**Reading a Nanobody Interface: Charged and Greasy Neighbors on a Helical Face**

The target is a DUF3887 domain-containing protein from an unclassified *Rhodanobacter*, and the sequence shown may be only one domain of it.

Target sequence: MSSKLLDDLDHGQYAAAGADFDTKMKVLTPERLQSFWEKLPERWGALGARDNARLVQKDGNDIVVTPLHFGDKVANAVVVCTPAGQISGFHVFLQP

The binder is a nanobody, numbered here sequentially along the chain shown.

Starting binder sequence: EVQLVESGGGLVQAGGSLRLSCVASGITISNHLLAWYRQPPGNERDWVATIAGGTTYYADSVKGRFTVSRDNAKNTLYLQMNSLEPEDTATYYCWDFDEVIWGQGTLVTVSS

Structure prediction before any mutation:
């Protein structure tokens, strides 16, 4: 689920990226996802490798954290997955 | 030059109210997807509320107590926090999804 979202974004498949979003997440339209994904390297540097994802379980949800390299910066892509198989959260934080 | 700056945090007793502000500069935030997040001490950053267009969304833990709004003329995002509880203690951050930018955070401490 999390790697599919990131893979879809990497390959410009913005409608597919949102296929598993819950209702509130649908505010992230394909157009908004495209603009977001394209702006990341403008802000942080060229997108490079992913490190291995880690799983954190909280409040019945799976939270998948994938470190992403942007030049010499690293950011955590955080995807919140419900037991029903929907994405209920997506955000990207720069590591300190 | 592009930045979001939160203000309005502080110490408040349980049951009290605070209004947080997030002033944007270098960009115009009208029509942007904007959100508030909070990071309790020693914990991960949690989603609080989102405003997109005319629609607002809230985390279950804050529904009925917090209100997110936007003043386009002042280029400012607000979070009105009522009926505050000690569990609301956190650093609060504003987020502009479309610009990919976080604010610096403002600390809210709710004492019992």
């Amino acid at each position: 689920m999390s790697s599919k979202l990131l893979d879809d974004l990497d390959h410009g498949q913005y409608a597919a990226a949102g296929a598993d979003f819950d209702t509130k997440m649908k505010v992230l339209t394909p157009e908004r996802l495209q603009s977001f994904w394209e702006k990341l390297p403008e802000r942080w540097g060229a997108l490079g490798a992913r490190d291995n994802a880690r799983l954190v379980q909280k409040d019945g949800n799976d939270i998948v954290v994938t470190p992403l390299h942007f030049g010499d910066k690293v950011a955590n892509a955080v995807v919140v997955c419900t037991p029903a198989g929907q994405i209920s959260g997506f955000h990207v934080f720069l590591q300190p | 030059e592009v930045q979001l700056v939160e203000s309005g945090g502080g110490l408040v007793q349980a049951g009290g109210s605070l209004r947080l502000s997030c002033v944007a500069s270098g960009i115009t935030i009208s029509n942007h997807l904007l959100a508030w997040y909070r990071q309790p001490p020693g914990n991960e950053r949690d989603w609080v509320a989102t405003i997109a267009g005319g629609t607002t969304y809230y985390a279950d833990s804050v529904k009925g107590r917090f209100t997110v709004s936007r003043d386009n003329a002042k280029n400012t995002l607000y979070l009105q926090m009522n009926s505050l509880e000690p569990e609301d203690t956190a650093t609060y951050y504003c987020w502009d999804f479309d610009e990919v930018i976080w604010g610096q955070g403002t600390l809210v401490t709710v004492s019992s």

The site poses a mixed chemical problem. Its helices present greasy side chains (Val27, Phe36, Leu40, Trp44) interleaved with basic ones (Lys24, Arg32, Lys39, Arg43), and Leu28 lies in a loop beside them. Nearby strands add Lys58, His91 and Phe93. A binder must therefore bury hydrophobic surface without stranding positive charge. In the starting design, CDR1 and CDR2 covered the Val27 region, CDR3 reached across Phe36 and the basic residues, and framework residues met the strands.

Nothing here was tested at the bench: structures and outcomes alike are a model's predictions. Each variant was compared with the incumbent, the best design so far, and replaced it only if it was predicted to be better. The reader may like to guess each result before reading on.

1. The first variant combined p.Leu33Phe in CDR1, p.Tyr57Phe in CDR2 and p.Phe97Tyr in CDR3. Binder Leu33 had packed on target Val27 and Arg32, Tyr57 on Lys24 and Val27, and Phe97 on Leu28, Arg32 and Phe36. The trio was a poorer predicted binder, and the starting design remained the incumbent. Phe33 and Phe57 kept their old contacts and each added a neighbor, while Tyr97 hydrogen-bonded to the backbone of Phe90 but lost Arg32. Asp98 also stopped packing on Arg32. Perhaps the new polar contact did not repay what was lost around Arg32, though the swaps cannot be separated.

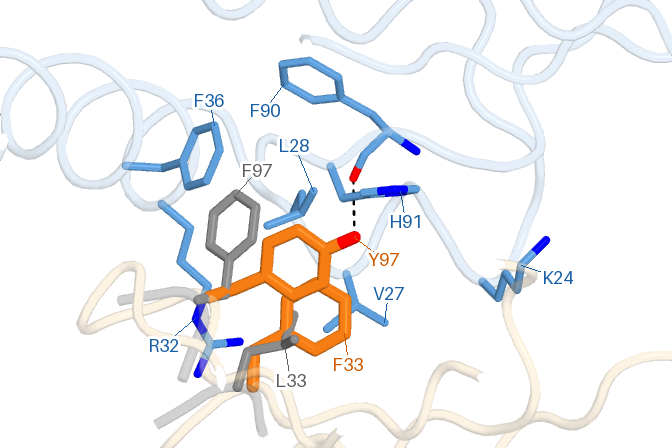
Binder swaps p.Leu33Phe and p.Phe97Tyr, with old side chains in gray, new ones in orange and target residues, including Val27, Arg32, Phe36 and Phe90, in blue. The close-ups each come from a single predicted structure, whose polar contacts are dashed; the text counts only contacts that most of the models share.

2. Next came p.Tyr57Leu with p.Val100Leu. Tyr57 had covered Lys24 and Val27; Val100, in CDR3, had sat among Phe36, Lys39, Leu40 and Trp44. Predicted affinity fell sharply, so the incumbent stayed. Leu57 touched the same two residues, but Leu100 lost Trp44, and the neighboring Glu99 lost its salt bridge with Lys39. The larger side chain at position 100 may have fitted less well, at a cost to its neighbors.

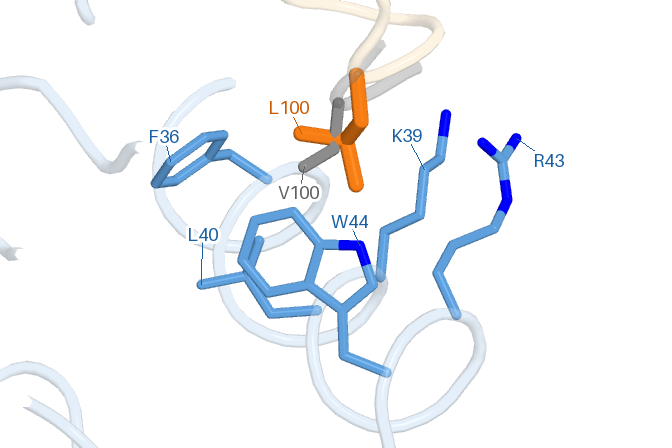
The swap p.Val100Leu beside target Phe36, Lys39, Leu40, Arg43 and Trp44.

3. This variant paired p.Leu33Pro with p.Tyr57Trp. Leu33 had packed on Val27 and Arg32, and Tyr57 on Lys24 and Val27. The pair was computed to be unfavorable, and the incumbent was kept. Trp57 held both of its predecessor's contacts, whereas Pro33 exchanged Val27 for Leu28. Proline is rigid and smaller than leucine, which may have cost the Val27 contact, but the blame cannot be assigned to either swap.

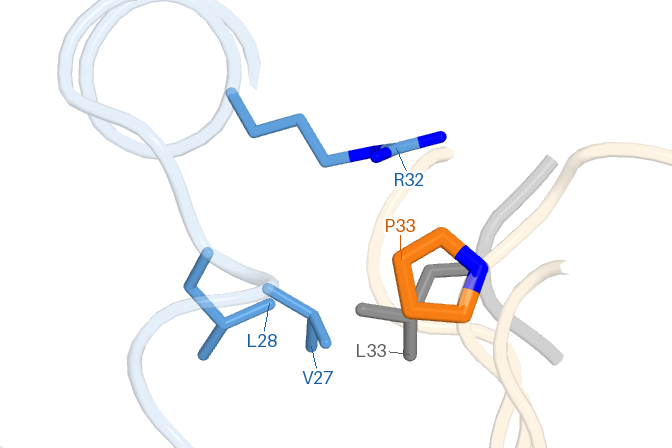
The swap p.Leu33Pro beside target Val27, Leu28 and Arg32.

4. Two CDR3 residues changed together: p.Phe97Val and p.Glu99Trp. Phe97 had packed on Leu28, Arg32 and Phe36. Glu99 had formed salt bridges with Lys39 and Arg43, along with a backbone hydrogen bond to Arg43. The modelled interaction became much weaker, and the incumbent stood. Val97 only grazed Leu28 and Phe36, and Trp99 kept just the backbone bond. A likely reason is that the variant gave up both aromatic bulk and the negative charge facing two basic residues.

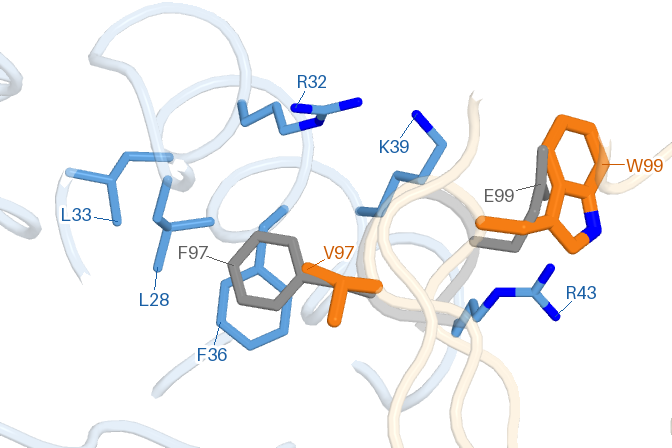
The swaps p.Phe97Val and p.Glu99Trp, with target Leu28, Phe36, Lys39 and Arg43 among the residues drawn.

5. Here p.Leu33Phe, p.Tyr57Lys and p.Val100Leu were made together. The old residues had covered Val27 and Arg32, Lys24 and Val27, and the Phe36–Trp44 patch, respectively. This was a far poorer predicted binder, and the incumbent held. The model did not place the variant reliably enough for its contacts to be read. Lys57 would bring positive charge to a spot that had bordered Lys24, so repulsion is one plausible contributor.

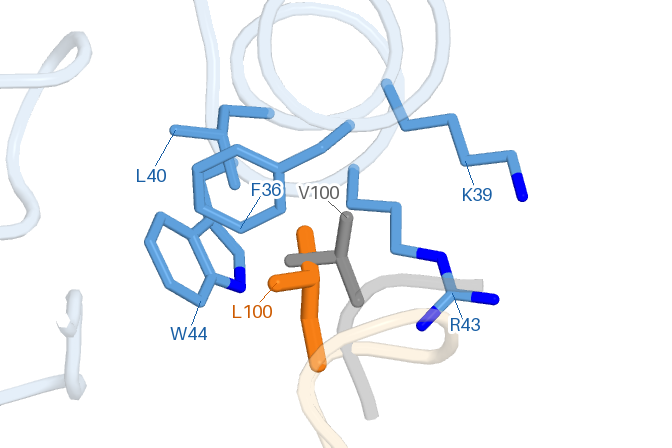
The swap p.Val100Leu, drawn with target Phe36, Lys39, Leu40, Arg43 and Trp44.

6. The sixth variant joined p.Tyr57Phe to p.Asp98Glu. Tyr57 had packed on Lys24 and Val27, while Asp98 had both packed on Arg32 and formed a salt bridge with it. Predicted affinity was essentially unchanged, so the incumbent was not replaced. Phe57 kept both contacts, and Glu98 kept the salt bridge but not the packing; the backbone hydrogen bond from Asn31 to Arg32 disappeared. Glutamate's retained negative charge may explain why so little changed.

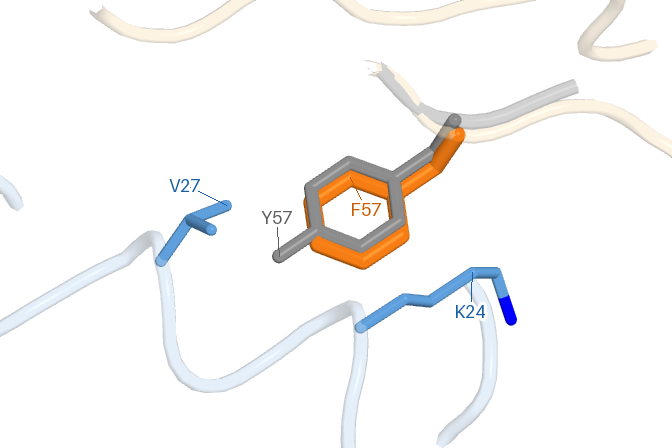
The swap p.Tyr57Phe beside target Lys24 and Val27.

7. CDR3 was altered again, with p.Phe97Gln and p.Val100Ile. Phe97 had packed on Leu28, Arg32 and Phe36, and Val100 on Phe36, Lys39, Leu40 and Trp44. The modelled interaction weakened, leaving the incumbent in place. Ile100 reproduced every contact of the valine. Gln97 lost Arg32, and the Asp98 salt bridge with Arg32 went too. A polar, non-aromatic side chain is probably a poor substitute for phenylalanine beside Leu28 and Phe36.

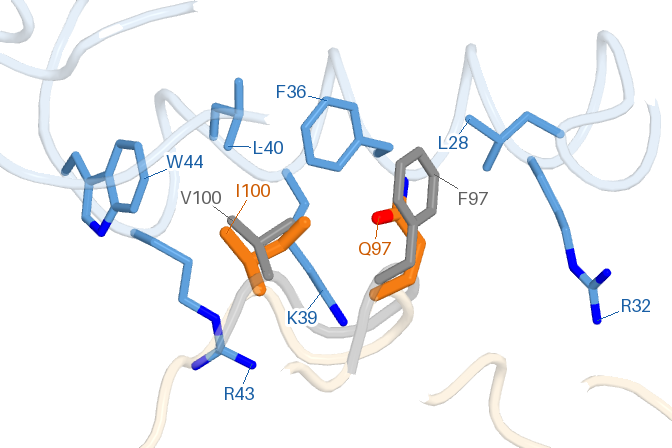
The swaps p.Phe97Gln and p.Val100Ile, with target Leu28, Arg32, Phe36 and Leu40 among the residues drawn.

8. Three hydrophobic positions changed at once: p.Leu33Ala, p.Ala52Met and p.Phe97Met. Leu33 had packed on Val27 and Arg32, Ala52 in CDR2 on Val27, and Phe97 on Leu28, Arg32 and Phe36. The trio was computed to be strongly unfavorable, and the incumbent remained. No dependable placement emerged, so the contacts cannot explain the result. One possibility is that alanine was too small at position 33 and methionine lacked the ring needed at 97.

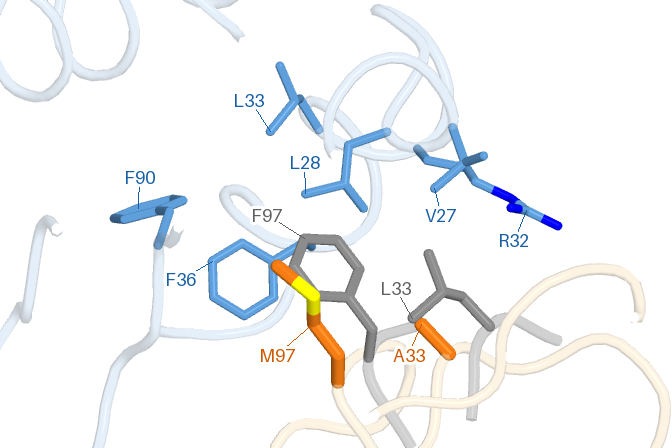
The swaps p.Leu33Ala and p.Phe97Met, with target Val27, Leu28, Arg32 and Phe36 among the residues drawn.

9. Attention moved to the CDR1 loop, with p.Ser30Arg and p.Asn31Tyr. Ser30 had made no steady contact with the target, and Asn31 had offered only a backbone hydrogen bond to Arg32. Predicted affinity rose, and this variant became the incumbent, carrying Arg30 and Tyr31 forward. Yet Arg30 still had no steady contact, and Tyr31 made the same backbone bond as before. The contacts do not explain the gain, nor show which swap mattered.

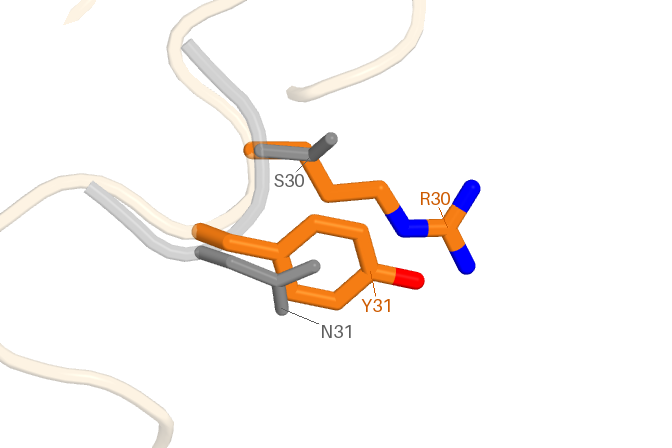
The swaps p.Ser30Arg and p.Asn31Tyr, with no target residue close enough to be drawn.

10. On the new background, p.Leu33Ile was combined with p.Tyr57Met. Leu33 had packed on Val27 and Arg32, and Tyr57 on Lys24 and Val27. The result was a much poorer predicted binder, so the incumbent stayed. Ile33 preserved both contacts, but Met57 kept only Lys24. Losing the aromatic ring over Val27 may be part of the reason.

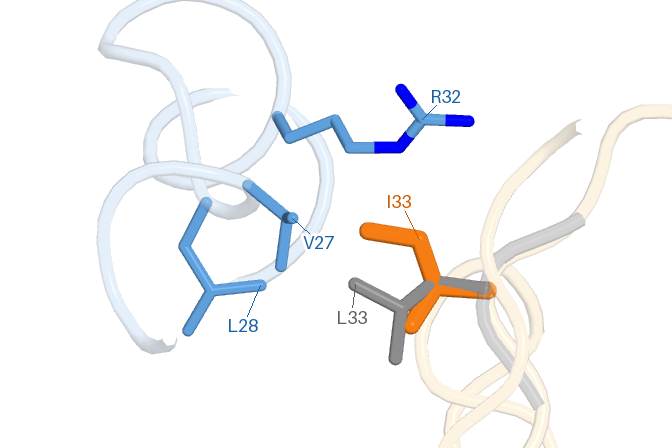
The swap p.Leu33Ile beside target Val27, Leu28 and Arg32.

11. A single swap followed: p.Phe97Ile. Phe97 had packed on Leu28, Arg32 and Phe36. With this one change the modelled interaction grew far weaker, and the incumbent was retained. Ile97 made only slight contact with Leu28 and Phe36, although binder Leu33 picked up Leu28. Isoleucine is hydrophobic too, so greasiness alone seems insufficient here; the missing aromatic ring is the likelier cause.

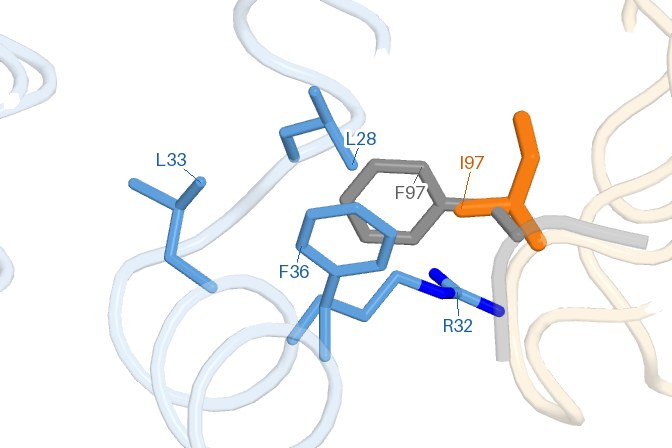
The swap p.Phe97Ile, with target Leu28, Arg32 and Phe36 among the residues drawn.

12. The same position was tested alone again, as p.Phe97Thr, replacing the phenylalanine that had packed on Leu28, Arg32 and Phe36. Predicted affinity fell, and the incumbent held. Thr97 merely brushed Leu28 and Phe36, while binder Leu33 again gained Leu28. A small side chain with no ring probably left this pocket underfilled. Why the loss was milder than isoleucine's is not evident from the contacts.

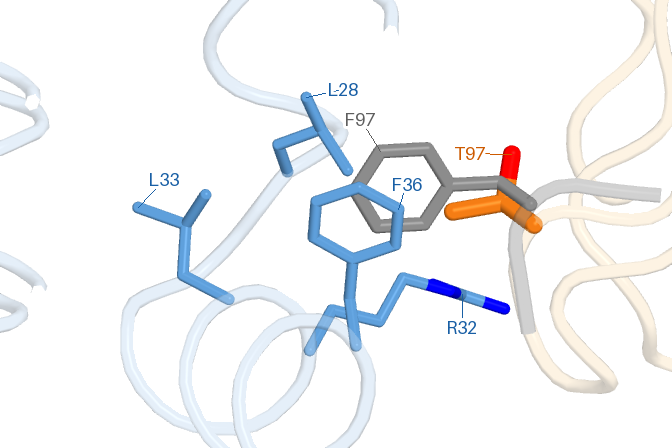
The swap p.Phe97Thr, with target Leu28, Arg32 and Phe36 among the residues drawn.

13. In CDR2, p.Tyr57Asp stood alone, replacing a ring that had packed on Lys24 and Val27. This was computed to be unfavorable, and the incumbent remained. Asp57 formed a salt bridge with Lys24 but no longer touched Val27; elsewhere, Leu33 gained Leu28 and Tyr37 a hydrogen bond to His91. The new charge pairing apparently did not make up for the lost aromatic packing.

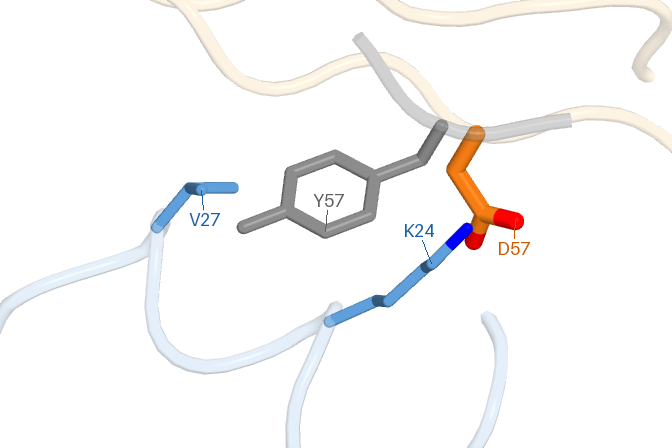
The swap p.Tyr57Asp beside target Lys24 and Val27.

14. Position 57 was next changed by p.Tyr57Phe alone, again starting from a tyrosine packed on Lys24 and Val27. The variant was a better predicted binder and became the incumbent, now with Arg30, Tyr31 and Phe57. Phe57 touched the same two residues. Since only the hydroxyl was removed, a less polar ring may suit the surface beside Val27 better.

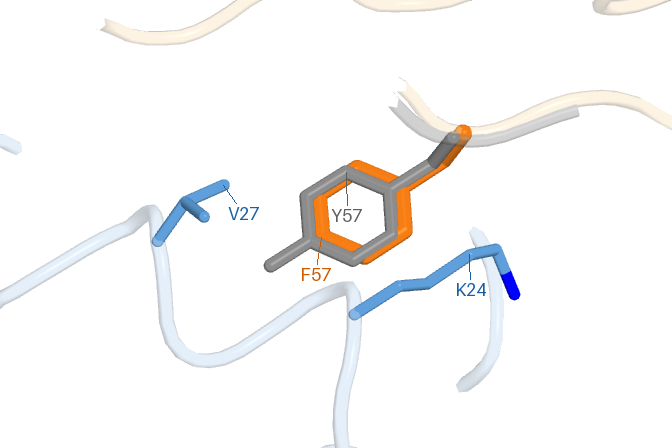
The swap p.Tyr57Phe, isolated here, beside target Lys24 and Val27.

15. This variant carried p.Ala52Leu and p.Glu99Leu. Ala52 had packed on Val27; Glu99 had bridged Lys39 and Arg43 and made its backbone hydrogen bond to Arg43. Predicted affinity dropped steeply, and the incumbent stayed. Leu52 added Arg32 to its contacts, but Leu99 kept only the backbone bond, and Trp102 lost its hydrogen bond to the backbone of Val92. Removing the acid probably left Lys39 and Arg43 without their charge partner.

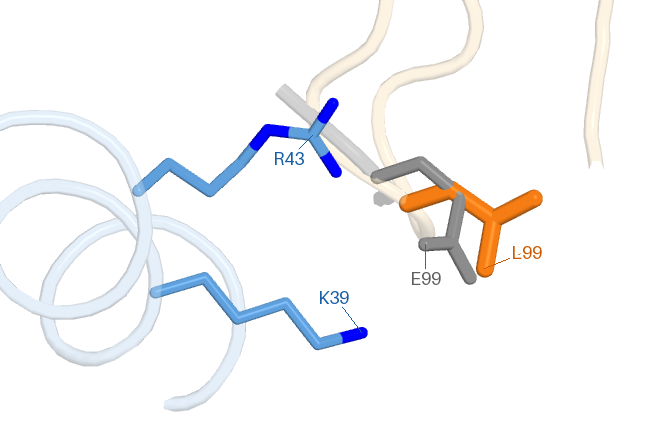
The swap p.Glu99Leu beside target Lys39 and Arg43.

16. Next, p.Ala52Asp was made by itself at the CDR2 residue that had packed on Val27. The modelled interaction became weaker, so the incumbent was kept. Asp52 formed a salt bridge with Arg32 but gave up Val27. In this setting, the added charge pair seems not to have repaid the lost hydrophobic contact.

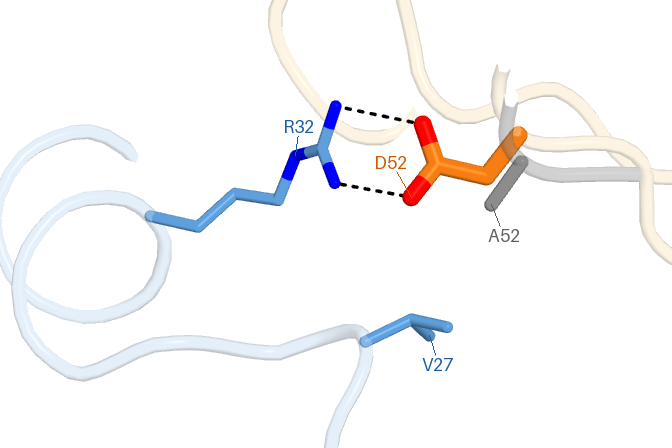
The swap p.Ala52Asp beside target Val27 and Arg32.

17. Two neighbors in CDR3 changed: p.Phe97Ser and p.Asp98Asn. Phe97 had packed on Leu28, Arg32 and Phe36, and Asp98 had packed on Arg32 and formed a salt bridge with it. The pair was a far poorer predicted binder, leaving the incumbent untouched. Its contacts could not be read with confidence. The swaps removed both an aromatic ring and a negative charge, and either loss could have contributed.

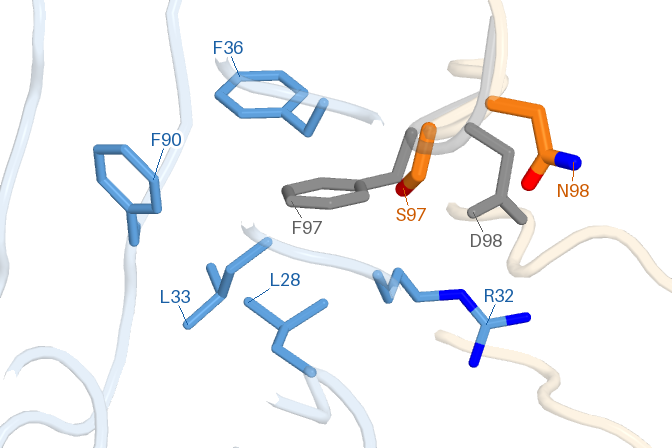
The swaps p.Phe97Ser and p.Asp98Asn, laid onto the earlier design's pose, with target Leu28, Arg32 and Phe36 among the residues drawn.

18. This variant combined p.Tyr31Gly, p.Ala52Asp and p.Phe97Trp. Tyr31 had made a backbone hydrogen bond to Arg32, Ala52 had packed on Val27, and Phe97 had packed on Leu28, Arg32 and Phe36. The trio was computed to be favorable and became the incumbent. Gly31 scarcely met Arg32, Asp52 formed a salt bridge with it, and Trp97 packed on Leu28, Phe36 and Phe90. Asp98 lost its own bridge to Arg32. Trp97's larger aromatic surface may have helped, but no single swap can be credited; Asp52 alone had been unfavorable.

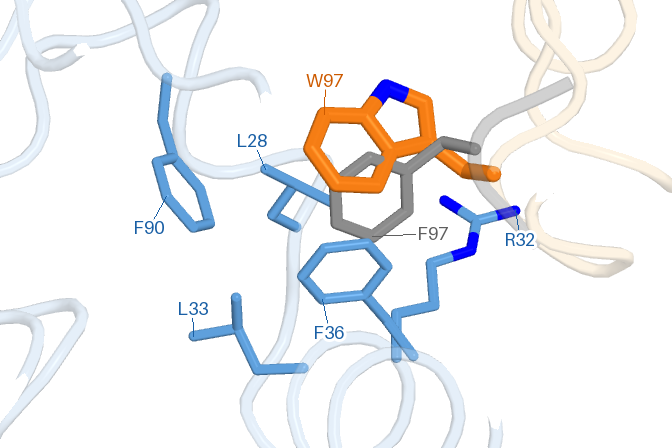
The swap p.Phe97Trp, with target Leu28, Arg32, Phe36 and Phe90 among the residues drawn.

That last variant was the overall best, and its predicted advantage over the starting design was large. It carries Arg30, Gly31, Asp52, Phe57 and Trp97.

Final binder sequence: EVQLVESGGGLVQAGGSLRLSCVASGITIRGHLLAWYRQPPGNERDWVATIDGGTTFYADSVKGRFTVSRDNAKNTLYLQMNSLEPEDTATYYCWDWDEVIWGQGTLVTVSS

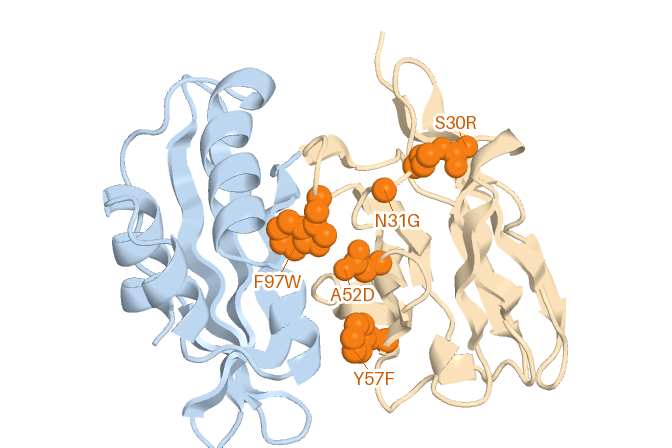
The whole final complex, with the target in pale blue, the binder in pale orange and the side chains that differ from the start as orange spheres.

**What this target wants from a binder**

The predictions favor a large aromatic side chain at position 97, against Leu28 and Phe36. Isoleucine and threonine failed there on their own, and valine, glutamine, methionine and serine did so in company. Tryptophan appeared in the best design, though never alone. Position 57 favors phenylalanine over Lys24 and Val27: it improved on tyrosine when isolated, whereas aspartate did not, despite its salt bridge.

Position 99 appears to need an acid facing Lys39 and Arg43, since both variants that removed it fared far worse, albeit with other swaps present. Arg32 also accepts an acidic partner, but context matters: Asp52 was unfavorable alone and part of a favorable trio. Leu33 and Val100 are best left alone for now, because every variant that changed them failed to improve, though none tested them singly. The benefit of the swaps at positions 30 and 31 remains unexplained.

Several framework contacts were never varied: Asp46 with Lys58, and Trp102 with His91, Phe93 and the Val92 backbone. Keeping them is prudent rather than proven. The main things to avoid are shrinking the ring at position 97, trading the ring at 57 for charge, and discarding the acid at 99.